The target is a DUF2188 domain-containing protein from Sphingomonadaceae.

Target sequence: MPRRSSATRRAEPSEAPTKPKPPTHYRIVTFRRPRTPWRPSRDEALEDAKRLGLASYDPSRREHYLAVPVAIDTFTGFKPPAD

Starting minibinder: GDKEELIKFFETLIELLTSLIKILESEKAKEILEEYLKSLKPELERIKKAKKKLSKEEIRKFMKIQMNILKIAIEDVKEIEKEEQ

Co-folded model of the target and the binder:
């Protein structure tokens, strides 16, 4: 008999999470210092980098180029750290 | 080649930063420039090995972006020196 991996598994509907998933925040960093505020999306942080002259957008590839050593810093949680 | 100007620019930038590190007194200021060098050297090797052709406009944009980053590095160095007075 083929082994049933779900022989005792009941198909109960999974409960929706009762708490919202914590958001991820994004900012631009270079030389260990933040250069922008925290943003709610990666695209917004990349637009900040572009505004600062630290990135460019390649429309043919639909990609931002973020120059070394500029980086995107991330934090997942409800209140990002100040530093 | 198309990217020879960019390679020469990165080599010149690396030489400049190396020279500045030798004359700076502040260890914190040196750390800024050393971090910059640490990122630039692998990027130069990536540029040399890349097969993608770059337009002159793309090359100029990349150099302008690096000049902006250099300006930030110099501003950070100056701020550190001011704090250490």
């Amino acid at each position: 008999m083929p082994r049933r991996s779900s022989a005792t598994r009941r198909a109960e509907p999974s409960e929706a999470p009762t708490k919202p998933k914590p958001p991820t925040h994004y900012r631009i960093v270079t030389f260990r210092r933040p250069r922008t505020p925290w943003r709610p999306s990666r695209d917004e942080a990349l637009e900040d980098a572009k505004r600062l002259g630290l990135a460019s957008y390649d429309p043919s590839r639909r990609e931002h180029y973020l120059a070394v050593p500029v980086a995107i810093d991330t934090f997942t949680g409800f209140k990002p750290p100040a530093d | 080649g198309d990217k020879e100007e960019l390679i020469k620019f990165f080599e010149t930038l690396i030489e400049l930063l190396t020279s500045l590190i030798k004359i700076l007194e502040s260890e914190k200021a040196k750390e800024i420039l050393e971090e910059y060098l640490k990122s630039l050297k692998p990027e130069l090797e990536r540029i040399k090995k890349a097969k993608k052709k770059l337009s002159k406009e793309e090359i100029r944009k990349f150099m302008k972006i690096q000049m902006n980053i250099l300006k930030i590095a110099i501003e950070d160095v100056k701020e550190i020196e001011k704090e250490e007075q």

Every structure and every effect on binding described here is a computational prediction, not a measurement.

The first mutant is L40V/I65L/D76E/I80L. In the binder's third helix, Ile65 rests on target Leu54 and Ala55, Asp76 forms salt bridges with target Arg33 and Arg35, and Ile80 grazes Arg33. Leu40, in the second helix, grazes target Val68. The mutant scores below the parent. Binder Leu65 adds contact with target Tyr65 and Glu76 keeps both bridges, but binder Glu79 loses its bridge to Arg33. These conservative changes offer no clear explanation.

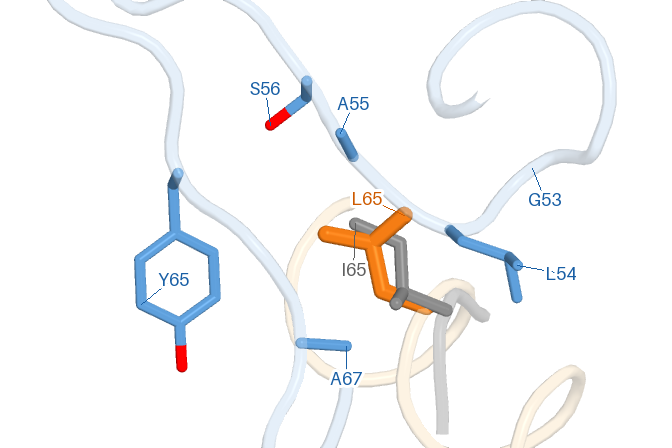
I65L near target Leu54, Ala55 and Tyr65, with the old side chain gray, the new one orange and the target blue. Dashes in these pictures mark polar contacts in a single prediction; a bond that most other predictions lack is treated as absent in the text.

L40F/E43I/I65R/Q66R revisits binder Leu40 and Ile65 and also replaces Glu43, which lies against target Val68, and Gln66, which hydrogen-bonds to that valine's backbone. It underperforms badly in silico. The binder shifts, with its Arg65 meeting target Gly53 and its Arg66 bonding to target Ser56 instead. Losing both the nonpolar packing and the backbone bond may unseat the helix.

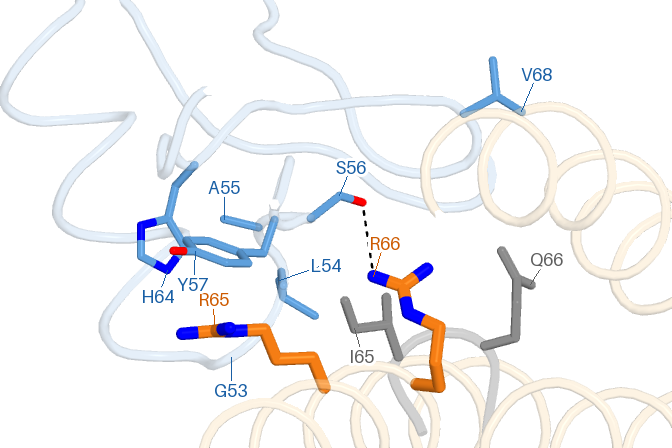
I65R and Q66R among target Gly53, Leu54, Ser56 and Val68.

I32V/I65T/Q66H/I69V changes binder Ile65 and Gln66 again, along with Ile32, which touches target Phe31, and Ile69, which spans target Phe31, Pro69 and Val70. The mutant scores far below the parent. Both new valines keep Phe31, though binder Val69 loses Val70. Binder Thr65 touches target Leu54 and Ala67, and His66 meets Ala67 without bonding to Val68. That missing bond may contribute.

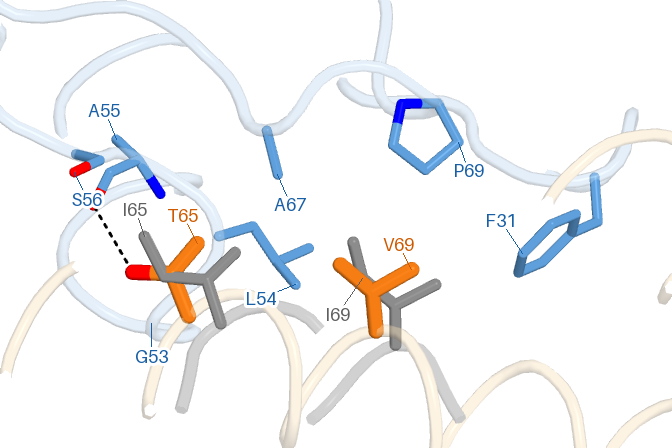
I69V and I65T near target Phe31, Leu54, Ala67 and Pro69.

K61S/I65S replaces binder Lys61, which has no lasting target contact, and Ile65, on target Leu54 and Ala55. It outperforms the parent in silico and takes its place. Binder Ser61 hydrogen-bonds to the backbone of target Tyr57, and Ser65 to target Ser56. Binder Glu57 and Glu58 now reach target Tyr57 and Pro59, respectively. Small polar side chains plausibly let the helix settle against this strand, although neither serine is tested alone.

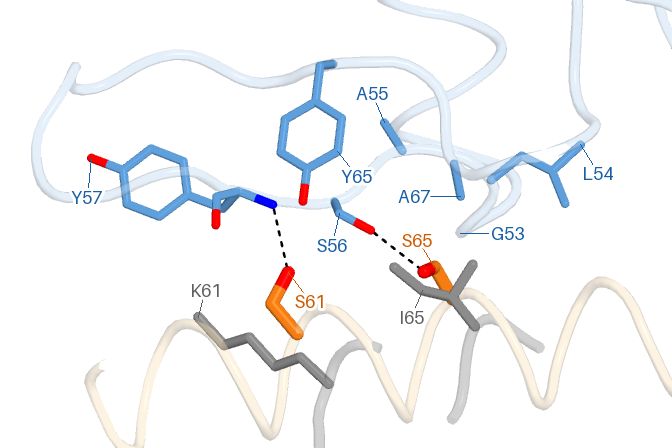
I65S and K61S beside target Ala55, Ser56 and Tyr57.

In S39I/E57P/N68D/A73T, the outgoing binder residues are Ser39 on target Pro69, Glu57 on target Tyr57, Asn68 bonded to the backbone of target Gly53, and Ala73 on target Phe31. This one scores far below the two-serine parent, and no reliable binding arrangement emerges. Isoleucine and threonine may crowd tight sites, proline may disturb the helix, and aspartate cannot donate a hydrogen bond as asparagine does.

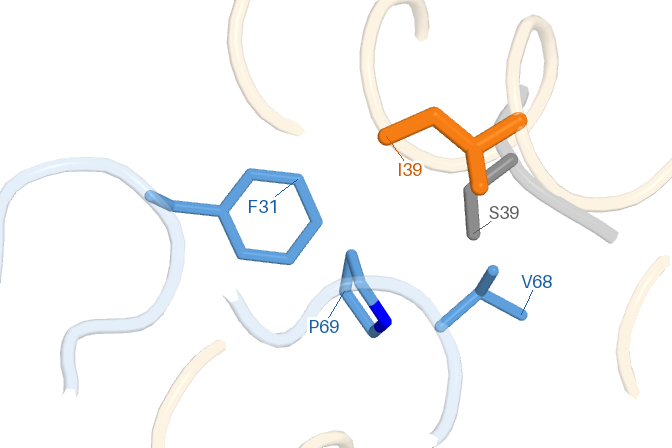
S39I with target Phe31, Val68 and Pro69.

Y36E/S39N/E43L/E79S alters binder Tyr36, which contacts target Phe31 and Pro69, Ser39 on Pro69, Glu43 on target Val68, and Glu79, paired with target Arg33. In silico it underperforms by a wide margin. Binder Glu36 keeps only Phe31, Asn39 touches Val68 and Pro69, and Leu43 and Ser79 merely brush their old partners. Trading an aromatic ring for a charge on this greasy patch is a likely cost.

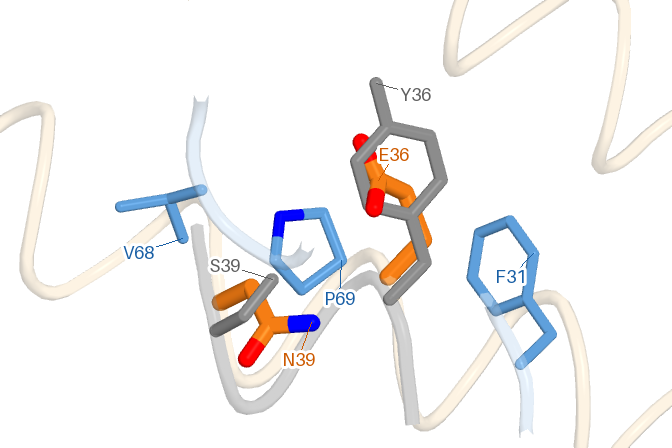
Y36E and S39N facing target Phe31, Val68 and Pro69.

S39I/S61Q/F62K/Q66Y replaces binder Ser39 on target Pro69, both Ser61 and Gln66 with their bonds to the target backbone, and Phe62, which skims target Ser56 and Tyr65. It scores far below the parent, and the binder cannot be placed with confidence. Both mutants carrying S39I end this way, suggesting little room there, but each has three other substitutions.

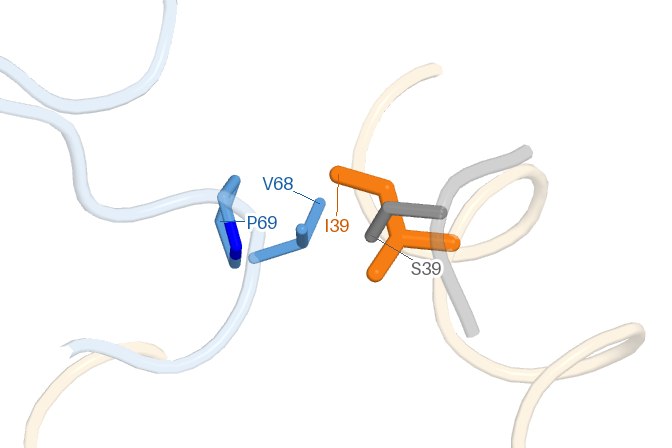
S39I next to target Val68 and Pro69.

Y36F/K52R removes the hydroxyl from binder Tyr36, on target Phe31 and Pro69, and swaps the binder's loop residue Lys52, which grazes target Ser60. The mutant underperforms heavily in silico. Binder Phe36 keeps Phe31 but not Pro69, Arg52 finds no stable partner, and Gln66 loses its bond to target Val68. That lost bond may matter, though the contacts do not show why such mild substitutions disrupt it.

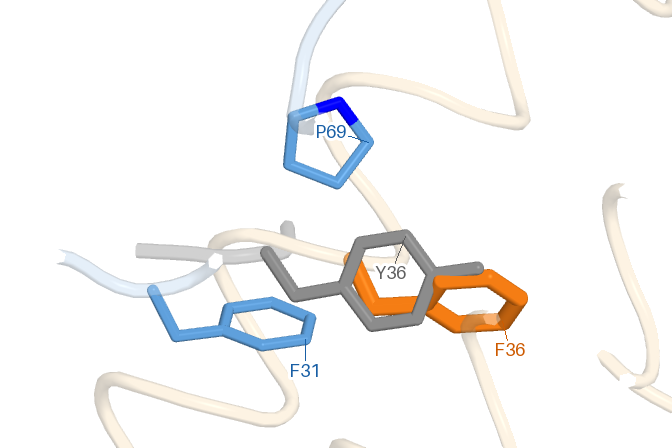
Y36F with target Phe31 and Pro69.

E43K/I69V reverses the charge of binder Glu43, on target Val68, and shortens binder Ile69, which now touches target Phe31, Ala67, Pro69 and Val70. It scores level with the parent, which is retained. Binder Lys43 still lies on Val68, Val69 keeps only Phe31, and Ser65 trades its bond to target Ser56 for contact with target Leu54. Neither the charge at binder position 43 nor the isoleucine's extra reach appears essential.

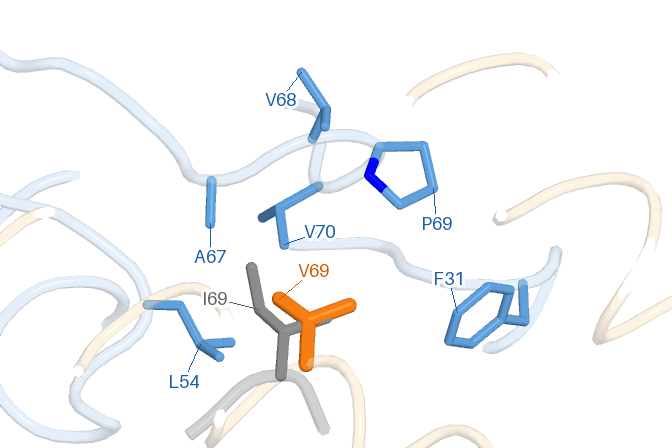
I69V near target Phe31, Ala67, Pro69 and Val70.

E43F/S61W/S65F/N68L puts hydrophobic residues in place of binder Glu43, on target Val68, and of Ser61, Ser65 and Asn68, which bond to target Tyr57, Ser56 and Gly53, respectively. The result scores far below the parent. Binder Trp61 lies on target Ala55 and Ser56, Phe65 on target Leu54 and Val70, and Leu68 on Gly53 and Leu54, while Phe43 has no lasting contact. The hydrogen bonds are gone, and bulk seems a poor replacement along this strand.

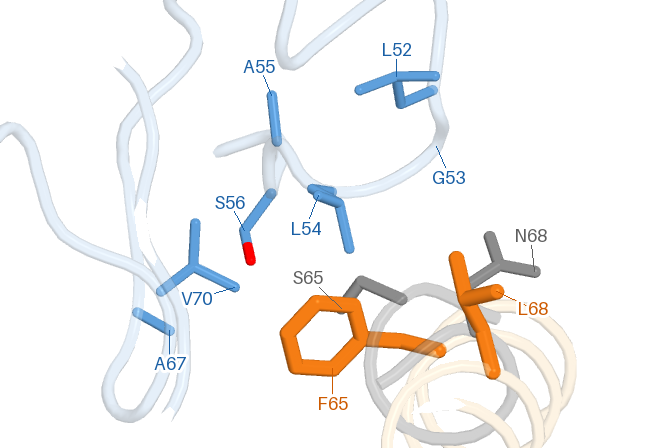
S65F and N68L by target Gly53, Leu54, Ser56 and Val70.

S65Y/Q66F exchanges binder Ser65, bonded to target Ser56, and Gln66, bonded to the target's Val68 backbone. It underperforms in silico. Binder Tyr65 covers target Leu54, Ala55, Ser56 and Ala67 and bonds to the backbone of Ala67 and Val68, but Phe66 makes no stable contact. Binder Glu57 also leaves target Tyr57. The tyrosine's many contacts apparently do not repay what the pair gives up.

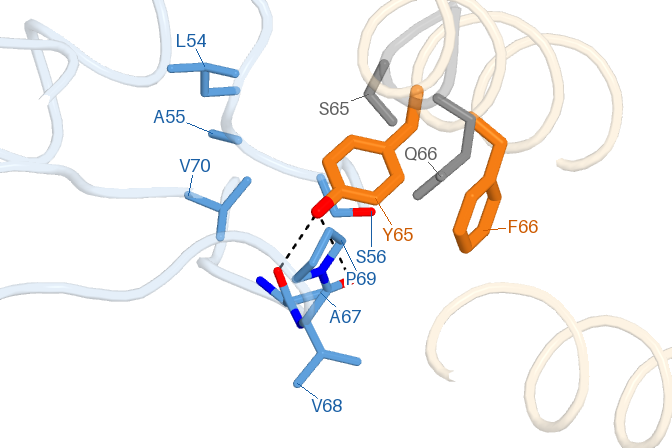
S65Y and Q66F near target Ser56, Ala67 and Val68.

S39A/K52R/E58H/I69V changes binder Ser39 on target Pro69, Lys52 near target Ser60, Ile69 on the patch around target Phe31, and Glu58, which touches target Pro59 and sits close to the like-charged target Asp58. The mutant scores above the parent and becomes the new one. Binder His58 lies against Asp58 and Pro59 and hydrogen-bonds to target Tyr65. Binder Ala39 keeps Pro69, Val69 keeps Phe31, and Ile72 gains target Thr30, although Arg52 approaches the like-charged target Arg61. Exchanging repulsion for a hydrogen bond at position 58 is a plausible cause, but it is not isolated.

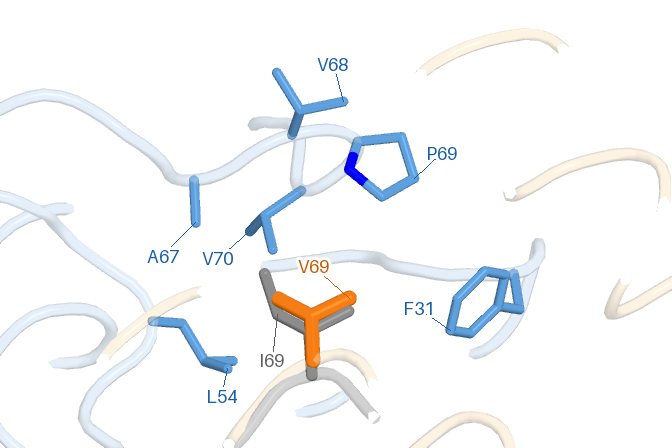
I69V with target Phe31, Leu54, Pro69 and Val70.

E43L/E79P replaces binder Glu43, on target Val68, and Glu79, salt-bridged to target Arg33. It scores on a par with the parent and is not kept. Binder Leu43 preserves the Val68 contact, while Pro79 has no regular partner. This bridge looks dispensable, perhaps because binder Asp76 also pairs with Arg33.

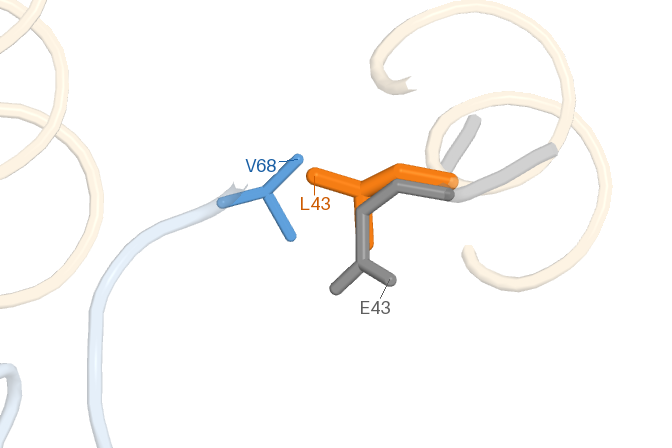
E43L beside target Val68.

Y36F/Q66H revisits binder Tyr36, on target Phe31 and Pro69, and Gln66, bonded to target Val68. In silico it matches the parent, which stays. Binder Phe36 holds both partners this time, and His66 keeps the backbone bond while touching target Ala67. Each substitution appeared earlier in a much poorer mutant lacking that bond, so the effect seems to depend on the surrounding residues.

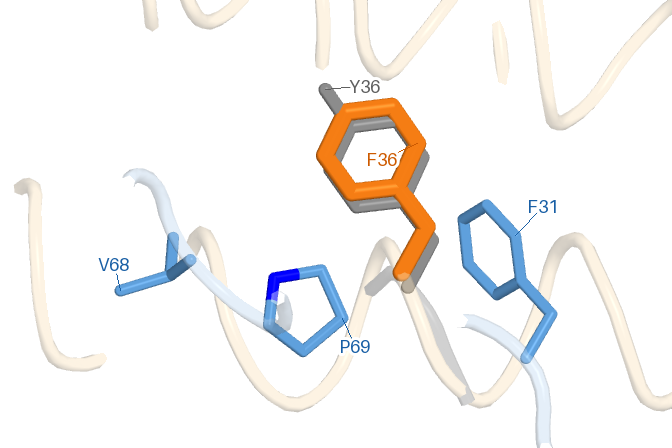
Y36F against target Phe31, Val68 and Pro69.

E31I/I32V alters binder Glu31, which grazes target Arg32, and binder Ile32, on target Phe31. The mutant scores about even with the parent and is set aside. Binder Ile31 makes no lasting contact, Val32 still meets Phe31, and binder Glu35 shifts its packing from Phe31 to Arg32. A smaller nonpolar residue seems sufficient at position 32.

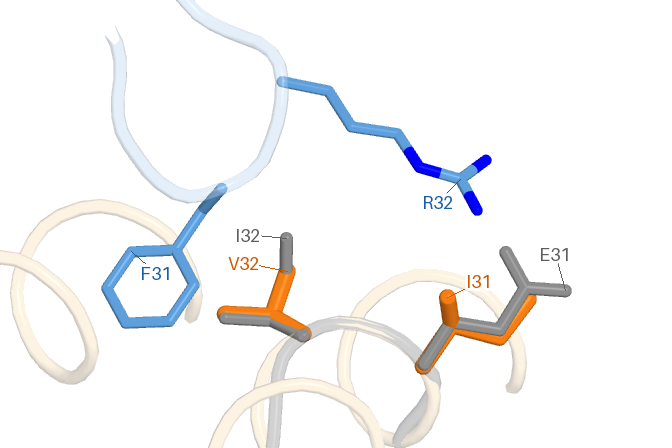
I32V and E31I near target Phe31 and Arg32.

K64Q/K78A removes two lysines in the binder's third helix, neither in regular contact with the target. It scores much like the parent, which remains. The new residues make no stable contact either, consistent with positions outside the interface.

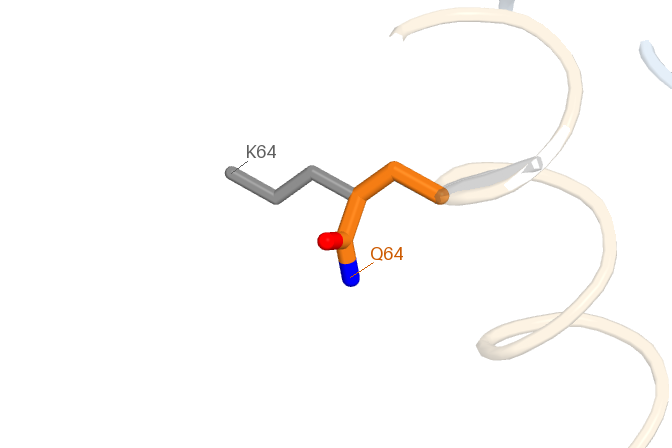
K64Q, with no target residue near enough to be drawn.

The best design carries K61S/I65S and S39A/K52R/E58H/I69V. It scores above the starting minibinder, and its interface is predicted with confidence.

Final sequence: GDKEELIKFFETLIELLTSLIKILESEKAKEILEEYLKALKPELERIKKAKRKLSKEHIRSFMKSQMNVLKIAIEDVKEIEKEEQ

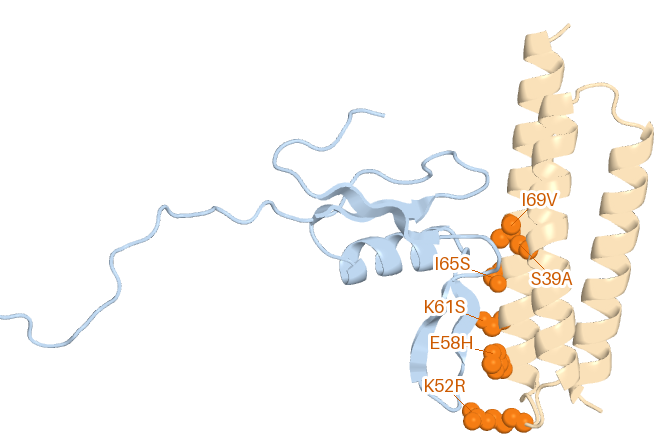
The final complex, with the target pale blue, the binder pale orange and side chains that differ from the start as orange spheres.

The predictions favor a largely nonpolar surface around target Phe31 and Pro69, supplied by binder positions 32, 36, 39, 69, 72 and 73. Valine suffices at 32 and 69, an aromatic ring suits 36, and 39 seems best kept as small as alanine or serine. Along target Gly53 to Tyr57, they favor compact hydrogen-bonding residues: binder Ser61, Ser65 and Asn68. Binder position 66 appears to need a donor for the target's Val68 backbone, either glutamine or, in a suitable setting, histidine. Binder His58 fits beside target Asp58 and Tyr65, while binder Glu35 pairs with target Arg32 and binder Asp76 with target Arg33 and Arg35. Binder positions 31, 43, 64, 78 and 79 look tolerant.

The changes to avoid, inferred from mutants with several substitutions, are a charge at binder position 36, larger residues at 39, bulk at 61 and 65, and anything that breaks the backbone bond made by position 66.